Interviewer: This site mixes small alanines and aromatic rings with charged glutamates along a mostly helical surface. How does a binder cover the greasy parts without leaving those charges buried and unpaired? The target is a protein containing the putative catalytic core domain of the NTP pyrophosphohydrolase MazG, and the binder is a nanobody, each numbered sequentially along the chain shown.

Target: MKEFDKNYKLLDEMYQDDYYPAFLVDKVKDELQKVIDLLESGETDIEVVQETLDEAVCGINDLQEEFDENDSEIETVARECIAANVAYILEWFNIPIDTEEAIRERDW

Starting nanobody: QVQLQESGGGLEQPGGSLRLSCATSGVKSRIFRMGWYRQAPGKQRELVATFPPPGGEEYADFVEGRFTISRDNAKNTVYLQMNGLRPEDTAVYYCHAKILDFRAAGFVDYWGQGTQVTVSS

Predicted complex (target, then binder):
């Protein structure tokens, strides 16, 4: 069993920016947490991990309307933050999925 | 700008010791992994020692307990204590850091220019 980095603050760059409502960043974090939970369970099958990544990213796609309704947007800065956090998660667990492939289902 | 600066290389006799240092500057985010690689002429660069992200220390098998990696987090400096040097340890030793970079939307690997270690036969 390998635990995710207890000292890593998921999506900190978005939390630090008032442009992003914290309750929505919480929802983005919850989607990424599904991937972390799977990996903490010991899953290493690349196809299963990719399926979970696809589901999490689709969940984030679904949040775009809520961001818009709150005078915010998942845009370049948010995209870079989310991508870097996905990269961090995958590297922590030694999962050899390229970041672009990991977030292939995004429409942001 | 991230910079890695190695020092401490030189010429030694078999059985001798050297201490390599690698100082980092310009780092604004988490250093995920840091360590030492080496490259002898005509060979591929190979891992010597590293601090993996969960913690602890990893060493290549050829180290055989002769080298010790250590760090001073306050100075962002990593050291490689090399004891029991052998002629086959002759190589250029490179400091390596893997750092999360939000502008790159991921990790970037940084390398120093290298420091030559030569062990006479």
């Amino acid at each position: 069993m390998k635990e995710f980095d207890k000292n890593y603050k998921l999506l900190d760059e978005m939390y630090q920016d008032d442009y992003y409502p914290a309750f929505l960043v919480d929802k983005v974090k919850d989607e990424l947490q599904k991937v972390i939970d799977l990996l903490e369970s010991g899953e290493t099958d690349i196809e299963v991990v990719q399926e979970t990544l696809d589901e999490a990213v689709c969940g984030i796609n679904d949040l775009q309307e809520e961001f818009d309704e709150n005078d915010s947007e998942i845009e370049t800065v948010a995209r870079e933050c989310i991508a870097a956090n996905v990269a961090y998660i995958l590297e922590w667990f030694n999962i050899p999925i390229d970041t672009e492939e990991a977030i292939r289902e995004r429409d942001w | 700008q991230v910079q890695l600066q190695e020092s401490g290389g030189g010429l030694e006799q078999p059985g001798g010791s050297l201490r390599l240092s690698c100082a980092t500057s310009g780092v604004k985010s988490r250093i995920f992994r840091m360590g030492w690689y080496r490259q002898a002429p005509g060979k591929q660069r190979e891992l010597v020692a590293t601090f993996p992200p969960p913690g602890g220390e990893e060493y290549a098998d050829f180290v055989e307990g002769r080298f010790t990696i250590s760090r001073d987090n306050a100075k962002n400096t990593v050291y490689l204590q090399m004891n029991g040097l052998r002629p086959e340890d002759t190589a250029v030793y490179y400091c390596h850091a893997k750092i999360l970079d939000f502008r790159a939307a991921g990790f970037v690997d940084y390398w120093g220019q290298g420091t030559q270690v030569t062990v006479s036969s």

Designer: Nothing here is measured in a lab: the structures are predicted, and so is each mutation's effect. Every variant is compared with the baseline, the best design up to that point.

Interviewer: Take phenylalanine 32 to glutamine, in the binder's CDR1 loop. The ring rests against the target's Tyr88, Glu91 and Trp92.

Designer: That scores far below the baseline and is dropped. No reliable binding arrangement emerges. A flexible, polar amide is probably a poor substitute for a ring beside two aromatic side chains.

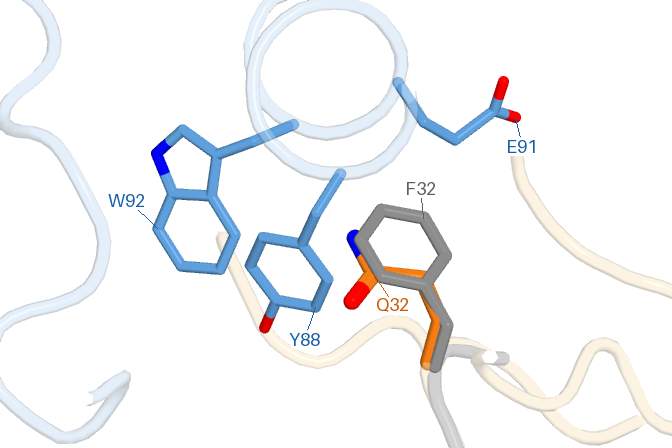
Phenylalanine 32 to glutamine, overlaid on the earlier pose, with the old side chain gray, the new one orange, and target Tyr88, Glu91 and Trp92 blue. Each close-up shows one of several predicted models, with close polar atoms joined by dashes; a bond that most other predictions lack is treated as absent in the text.

Interviewer: In CDR3, what about glycine 106 to glutamate with phenylalanine 107 to tyrosine? Gly106 grazes target Ala84 and Ala87, while Phe107 lies against Ala87, Tyr88 and Glu91.

Designer: The pair scores far below the baseline, and the binder cannot be placed with confidence. Both mutations add bulk and polarity near the helix, and either could be responsible.

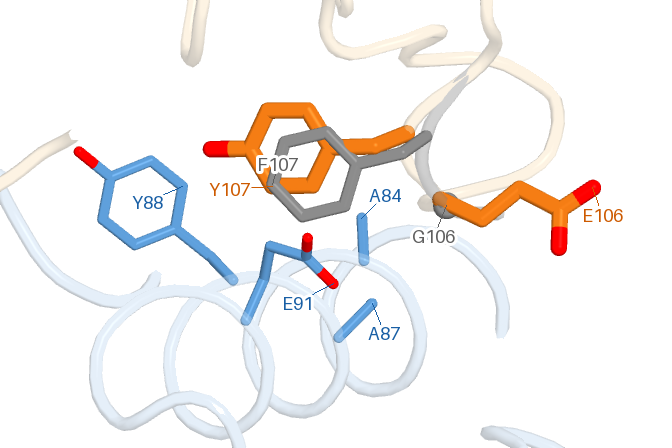
Glycine 106 to glutamate and phenylalanine 107 to tyrosine, overlaid on the earlier pose, with target Ala84, Ala87, Tyr88 and Glu91.

Interviewer: And proline 54 to glycine, in CDR2? The proline just brushes target Lys2 and Trp92.

Designer: It scores about level with the baseline, so proline stays. Glycine still skims Trp92, and binder Ala105 loses its contact with target Glu80. Neither that contact nor the proline ring seems to contribute much here.

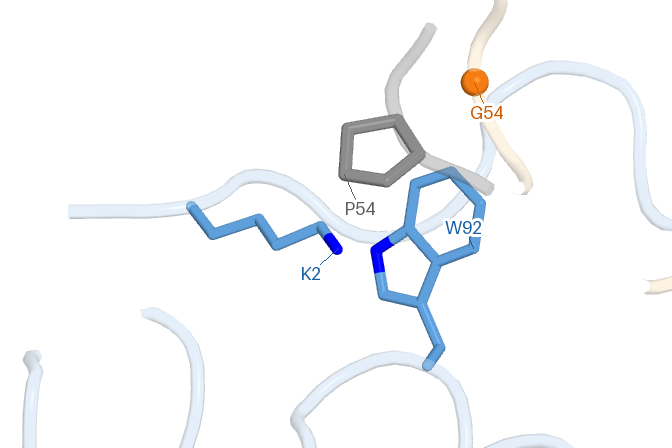
Proline 54 to glycine, with target Lys2 and Trp92.

Interviewer: Suppose we change phenylalanine 107 to tryptophan, where it meets target Ala87, Tyr88 and Glu91.

Designer: This variant scores far below the baseline, which remains the starting design. There is no trustworthy pose to inspect, but the larger double ring may not fit the space along the helix.

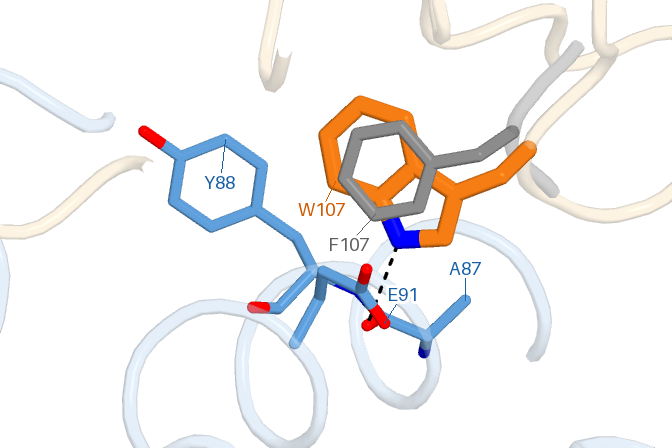
Phenylalanine 107 to tryptophan, with target Ala87, Tyr88 and Glu91.

Interviewer: How does glycine 55 to aspartate fare alongside phenylalanine 102 to tyrosine? Gly55 in CDR2 has no consistent partner, and Phe102 in CDR3 leans on target Glu13 and Ala84.

Designer: Together they score above the baseline, and both are carried forward. Tyr102 keeps the same partners, and Asp55 finds no stable contact. Binder Leu100 comes off target Tyr88, and binder Ala105 off Glu80. These contacts don't explain the gain, and neither mutation can be credited alone.

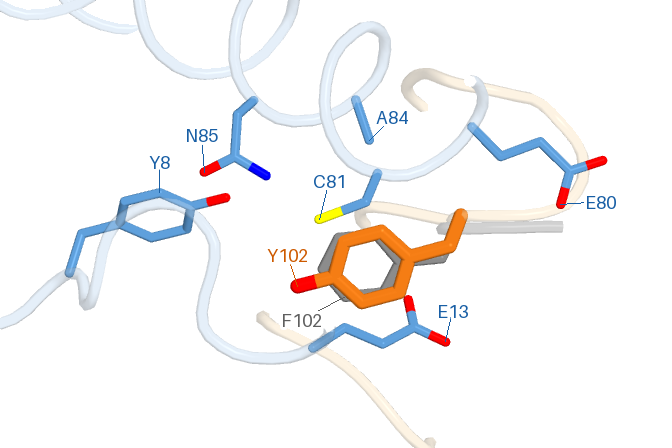
Phenylalanine 102 to tyrosine, with target residues including Glu13 and Ala84.

Interviewer: On that baseline, try phenylalanine 32 to leucine. Its ring sits against target Tyr88, Glu91 and Trp92.

Designer: Leucine scores far below the baseline, leaving the binder's placement uncertain. Since glutamine also fares badly, being greasy or of moderate size is apparently not enough. This patch likely favors a broad, flat ring.

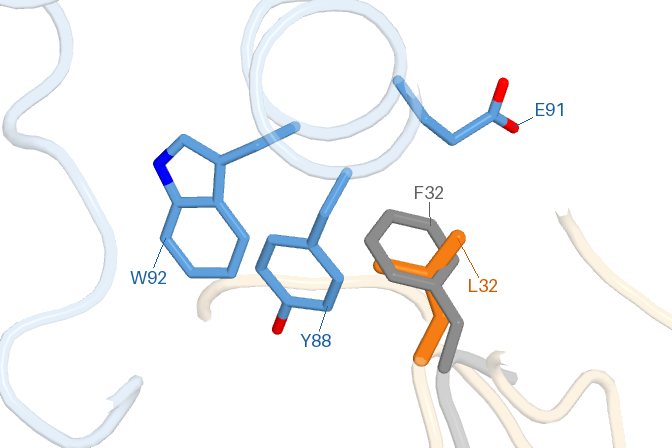
Phenylalanine 32 to leucine, with target Tyr88, Glu91 and Trp92.

Interviewer: What does phenylalanine 107 to tryptophan do with Asp55 and Tyr102 in the binder? Phe107 still contacts target Ala87, Tyr88 and Glu91.

Designer: Again it scores far below the baseline, with no dependable pose. The same result in both backgrounds suggests a local problem of size or shape.

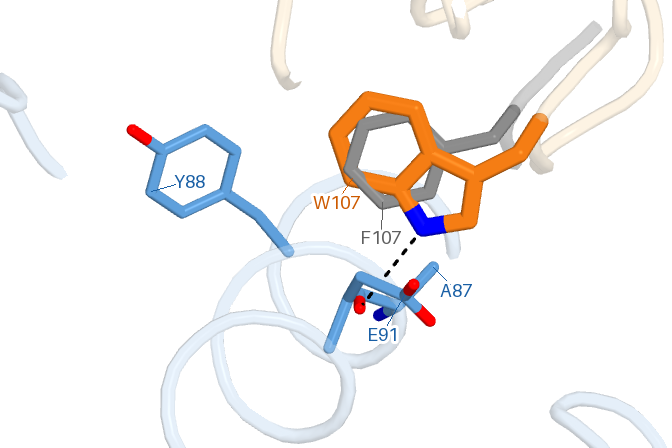
Phenylalanine 107 to tryptophan, beside target Ala87, Tyr88 and Glu91.

Interviewer: And phenylalanine 107 to tyrosine by itself, against those same target residues?

Designer: That too scores far below the baseline, so Phe107 stays. The prediction settles on no convincing complex. Tyrosine is therefore harmful even without the glutamate at binder position 106. It adds only a hydroxyl, which may be crowded or cut off from water without a hydrogen-bond partner.

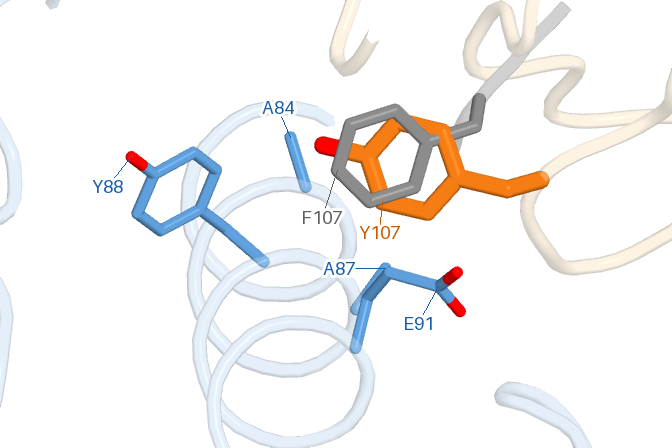
Phenylalanine 107 to tyrosine, with target Ala84, Ala87, Tyr88 and Glu91.

Interviewer: Consider arginine 30 to glycine, in CDR1. The arginine forms a salt bridge with target Asp5, hydrogen-bonds to Tyr88 and the backbone of Asn7, and lies against Tyr8 and Tyr88.

Designer: The variant scores below the baseline and is set aside. Gly30 holds no lasting contact, although binder Pro54 now meets target Lys2 and binder Leu100 regains Tyr88. Removing the side chain probably costs useful packing and may loosen the loop.

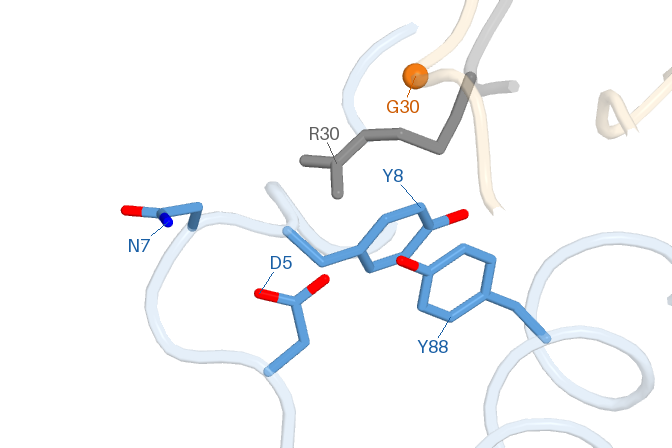
Arginine 30 to glycine, with target Asp5, Asn7, Tyr8 and Tyr88.

Interviewer: What about arginine 30 to proline, starting from that same set of contacts?

Designer: Proline scores far above the baseline and is carried forward. Pro30 rests on target Tyr8, with none of arginine's polar bonds. Binder Ala105 gains packing against target Ala83 and a backbone hydrogen bond to Thr99. Meanwhile, binder Pro53 and Pro54 leave target Trp92, and binder Leu100 leaves Tyr8.

The salt bridge is evidently dispensable. Glycine and proline both remove it, but proline restricts the backbone and offers a nonpolar ring, which may favor a better seating of the whole binder.

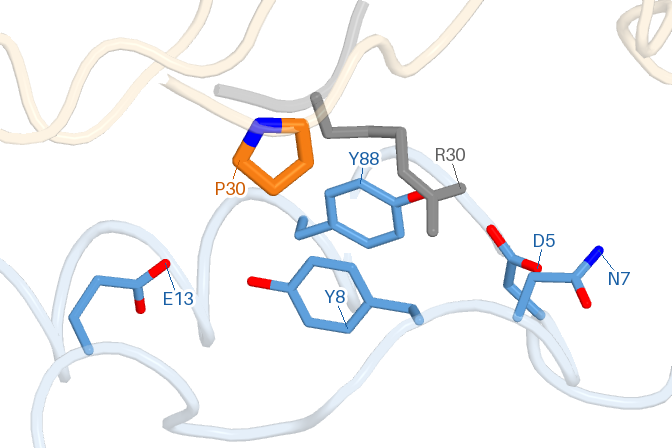
Arginine 30 to proline, with target Asp5, Asn7, Tyr8, Glu13 and Tyr88.

Interviewer: From there, how does proline 52 to alanine do? This CDR2 residue makes only glancing contact with target Trp92.

Designer: It scores below the baseline and is not kept. Ala52 has no regular partner. Binder Pro53 and Pro54 return to Trp92, and Pro54 also meets target Lys2, but binder Ala105 loses Ala83 and Thr99. Pro52 may matter by shaping its loop and so setting how the binder sits.

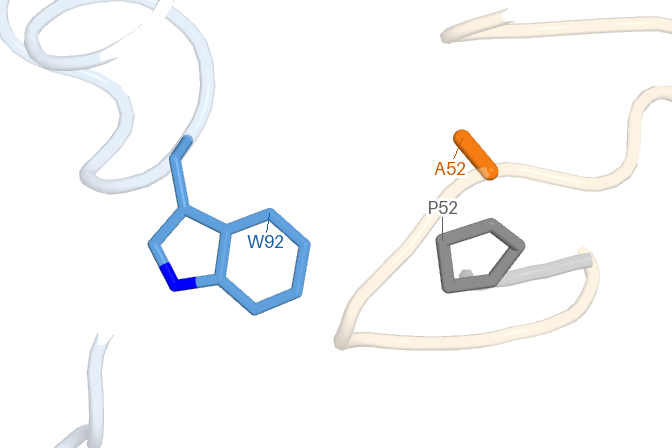
Proline 52 to alanine, with target Trp92.

Interviewer: Take tyrosine 102 to lysine. In this baseline, the ring covers target Ala84.

Designer: With lysine, the design scores far below the baseline. Lys102 only grazes target Glu80, while binder Pro54 picks up Trp92. A positive charge might seem suited to nearby glutamates, but it apparently cannot replace a ring lying over alanine's methyl group.

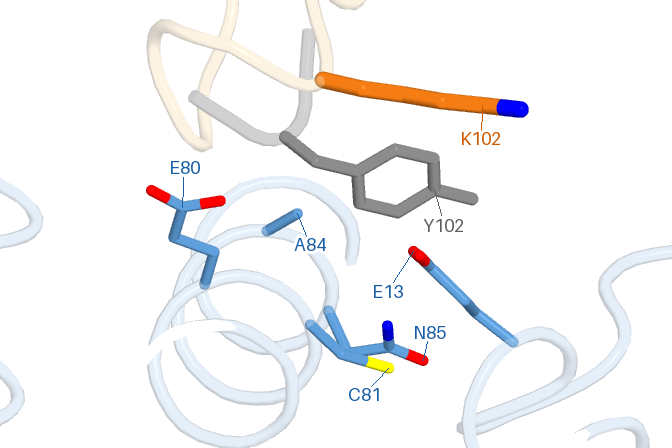
Tyrosine 102 to lysine, with target residues including Glu13, Glu80 and Ala84.

Interviewer: What happens with serine 29 to glycine in CDR1, plus aspartate 101 to serine in CDR3? Neither original residue touches the target consistently.

Designer: The combination scores below the baseline, and both are dropped. Ser101 brushes target Ala84, and Gly29 remains unengaged. Binder Pro53 and Pro54 regain Trp92 and binder Leu100 regains Tyr8, while Ala105 releases target Ala83 and Thr99. Altered loop shape could be the cause, through either mutation.

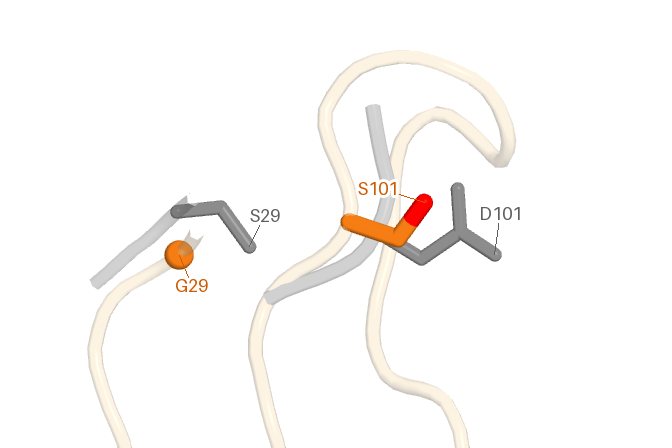
Aspartate 101 to serine and serine 29 to glycine, with no target residue near enough to draw.

Interviewer: And leucine 100 to alanine, in CDR3? The leucine presses against target Ala84.

Designer: Alanine scores far below the baseline, and no pose is credible. Its methyl group is probably too short to fill the space leucine occupies. A residue with few partners can still matter greatly.

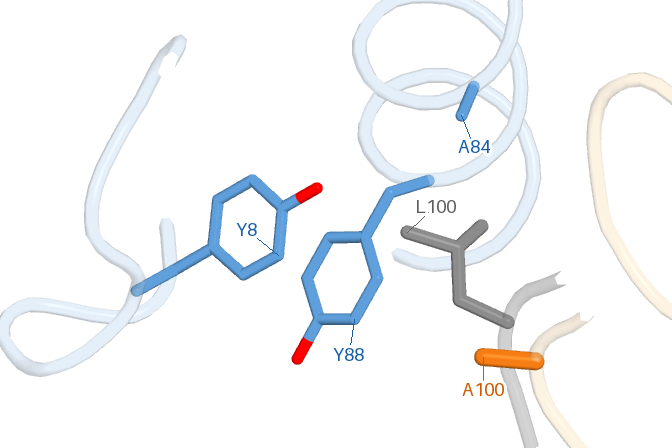
Leucine 100 to alanine, with target Tyr8, Ala84 and Tyr88.

Interviewer: How about arginine 33 to serine in CDR1, with proline 54 to alanine in CDR2? Neither has a persistent target contact in this baseline.

Designer: They score below the baseline, which stays unchanged. Ser33 finds no partner, and Ala54 lightly touches target Lys2 and Trp92. Binder Pro53 gains Trp92, but binder Phe107 loses Ala87. That loss may explain the drop, though the two mutations' effects can't be separated.

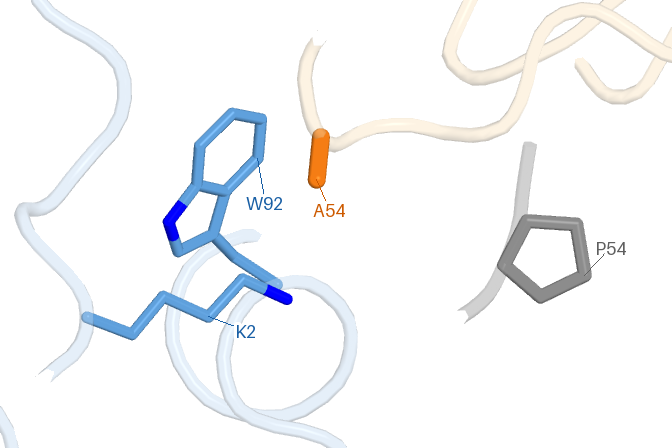
Proline 54 to alanine, with the old binder overlaid on the new pose beside target Lys2 and Trp92.

Interviewer: What of isoleucine 31 to lysine with tyrosine 102 to phenylalanine? Ile31 in CDR1 skims target Tyr88, and Tyr102 sits on Ala84.

Designer: This pair scores far below the baseline. Lys31 makes no consistent contact, and Phe102 meets target Glu13 and Ala84. Once more, binder Pro53 and Pro54 return to Trp92 and binder Leu100 to Tyr8, as Ala105 loses target Ala83 and Thr99. The added charge or the missing hydroxyl could be shifting the binder, but neither is tested alone.

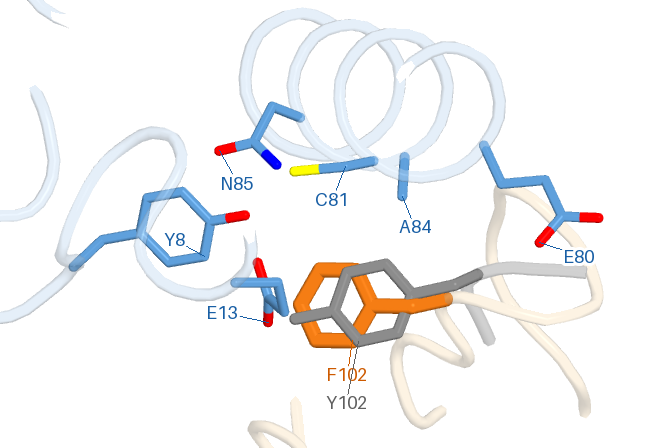
Tyrosine 102 to phenylalanine, with target residues including Glu13 and Ala84.

Interviewer: Which design comes out best overall?

Designer: The one carrying arginine 30 to proline, glycine 55 to aspartate and phenylalanine 102 to tyrosine. It scores far above the start, and its predicted interface is moderately confident.

Its sequence is: QVQLQESGGGLEQPGGSLRLSCATSGVKSPIFRMGWYRQAPGKQRELVATFPPPDGEEYADFVEGRFTISRDNAKNTVYLQMNGLRPEDTAVYYCHAKILDYRAAGFVDYWGQGTQVTVSS

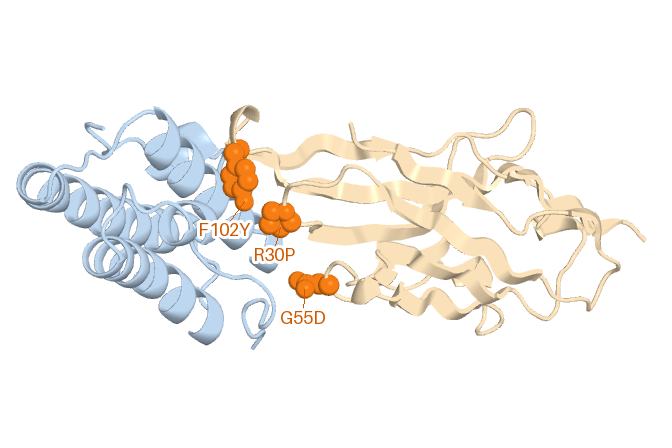
The whole final complex, with the target pale blue, the binder pale orange, and side chains that differ from the start as orange spheres.

Interviewer: So what does this target want from a binder?

Designer: The predictions favor closely fitted nonpolar side chains along the target helix from Ala84 to Trp92. On the binder, that means Phe32 against Tyr88, Glu91 and Trp92, Phe107 against Ala87, Tyr88 and Glu91, and both Leu100 and a ring at position 102 over Ala84. At binder position 30, they prefer a rigid proline against target Tyr8 to either arginine or glycine.

Polar contacts accompany this core: binder Lys98 pairs with target Glu91, binder Asp55 now hydrogen-bonds to target Asn94, and the backbone of binder Ala105 bonds to target Thr99. None is tested in isolation, though several lower-scoring variants lose the Thr99 bond.

The predictions disfavor enlarging Phe107, even by a hydroxyl, removing the ring at 32 or 102, and shortening Leu100. They also favor keeping Pro52, which hardly meets the target but may hold its loop in shape.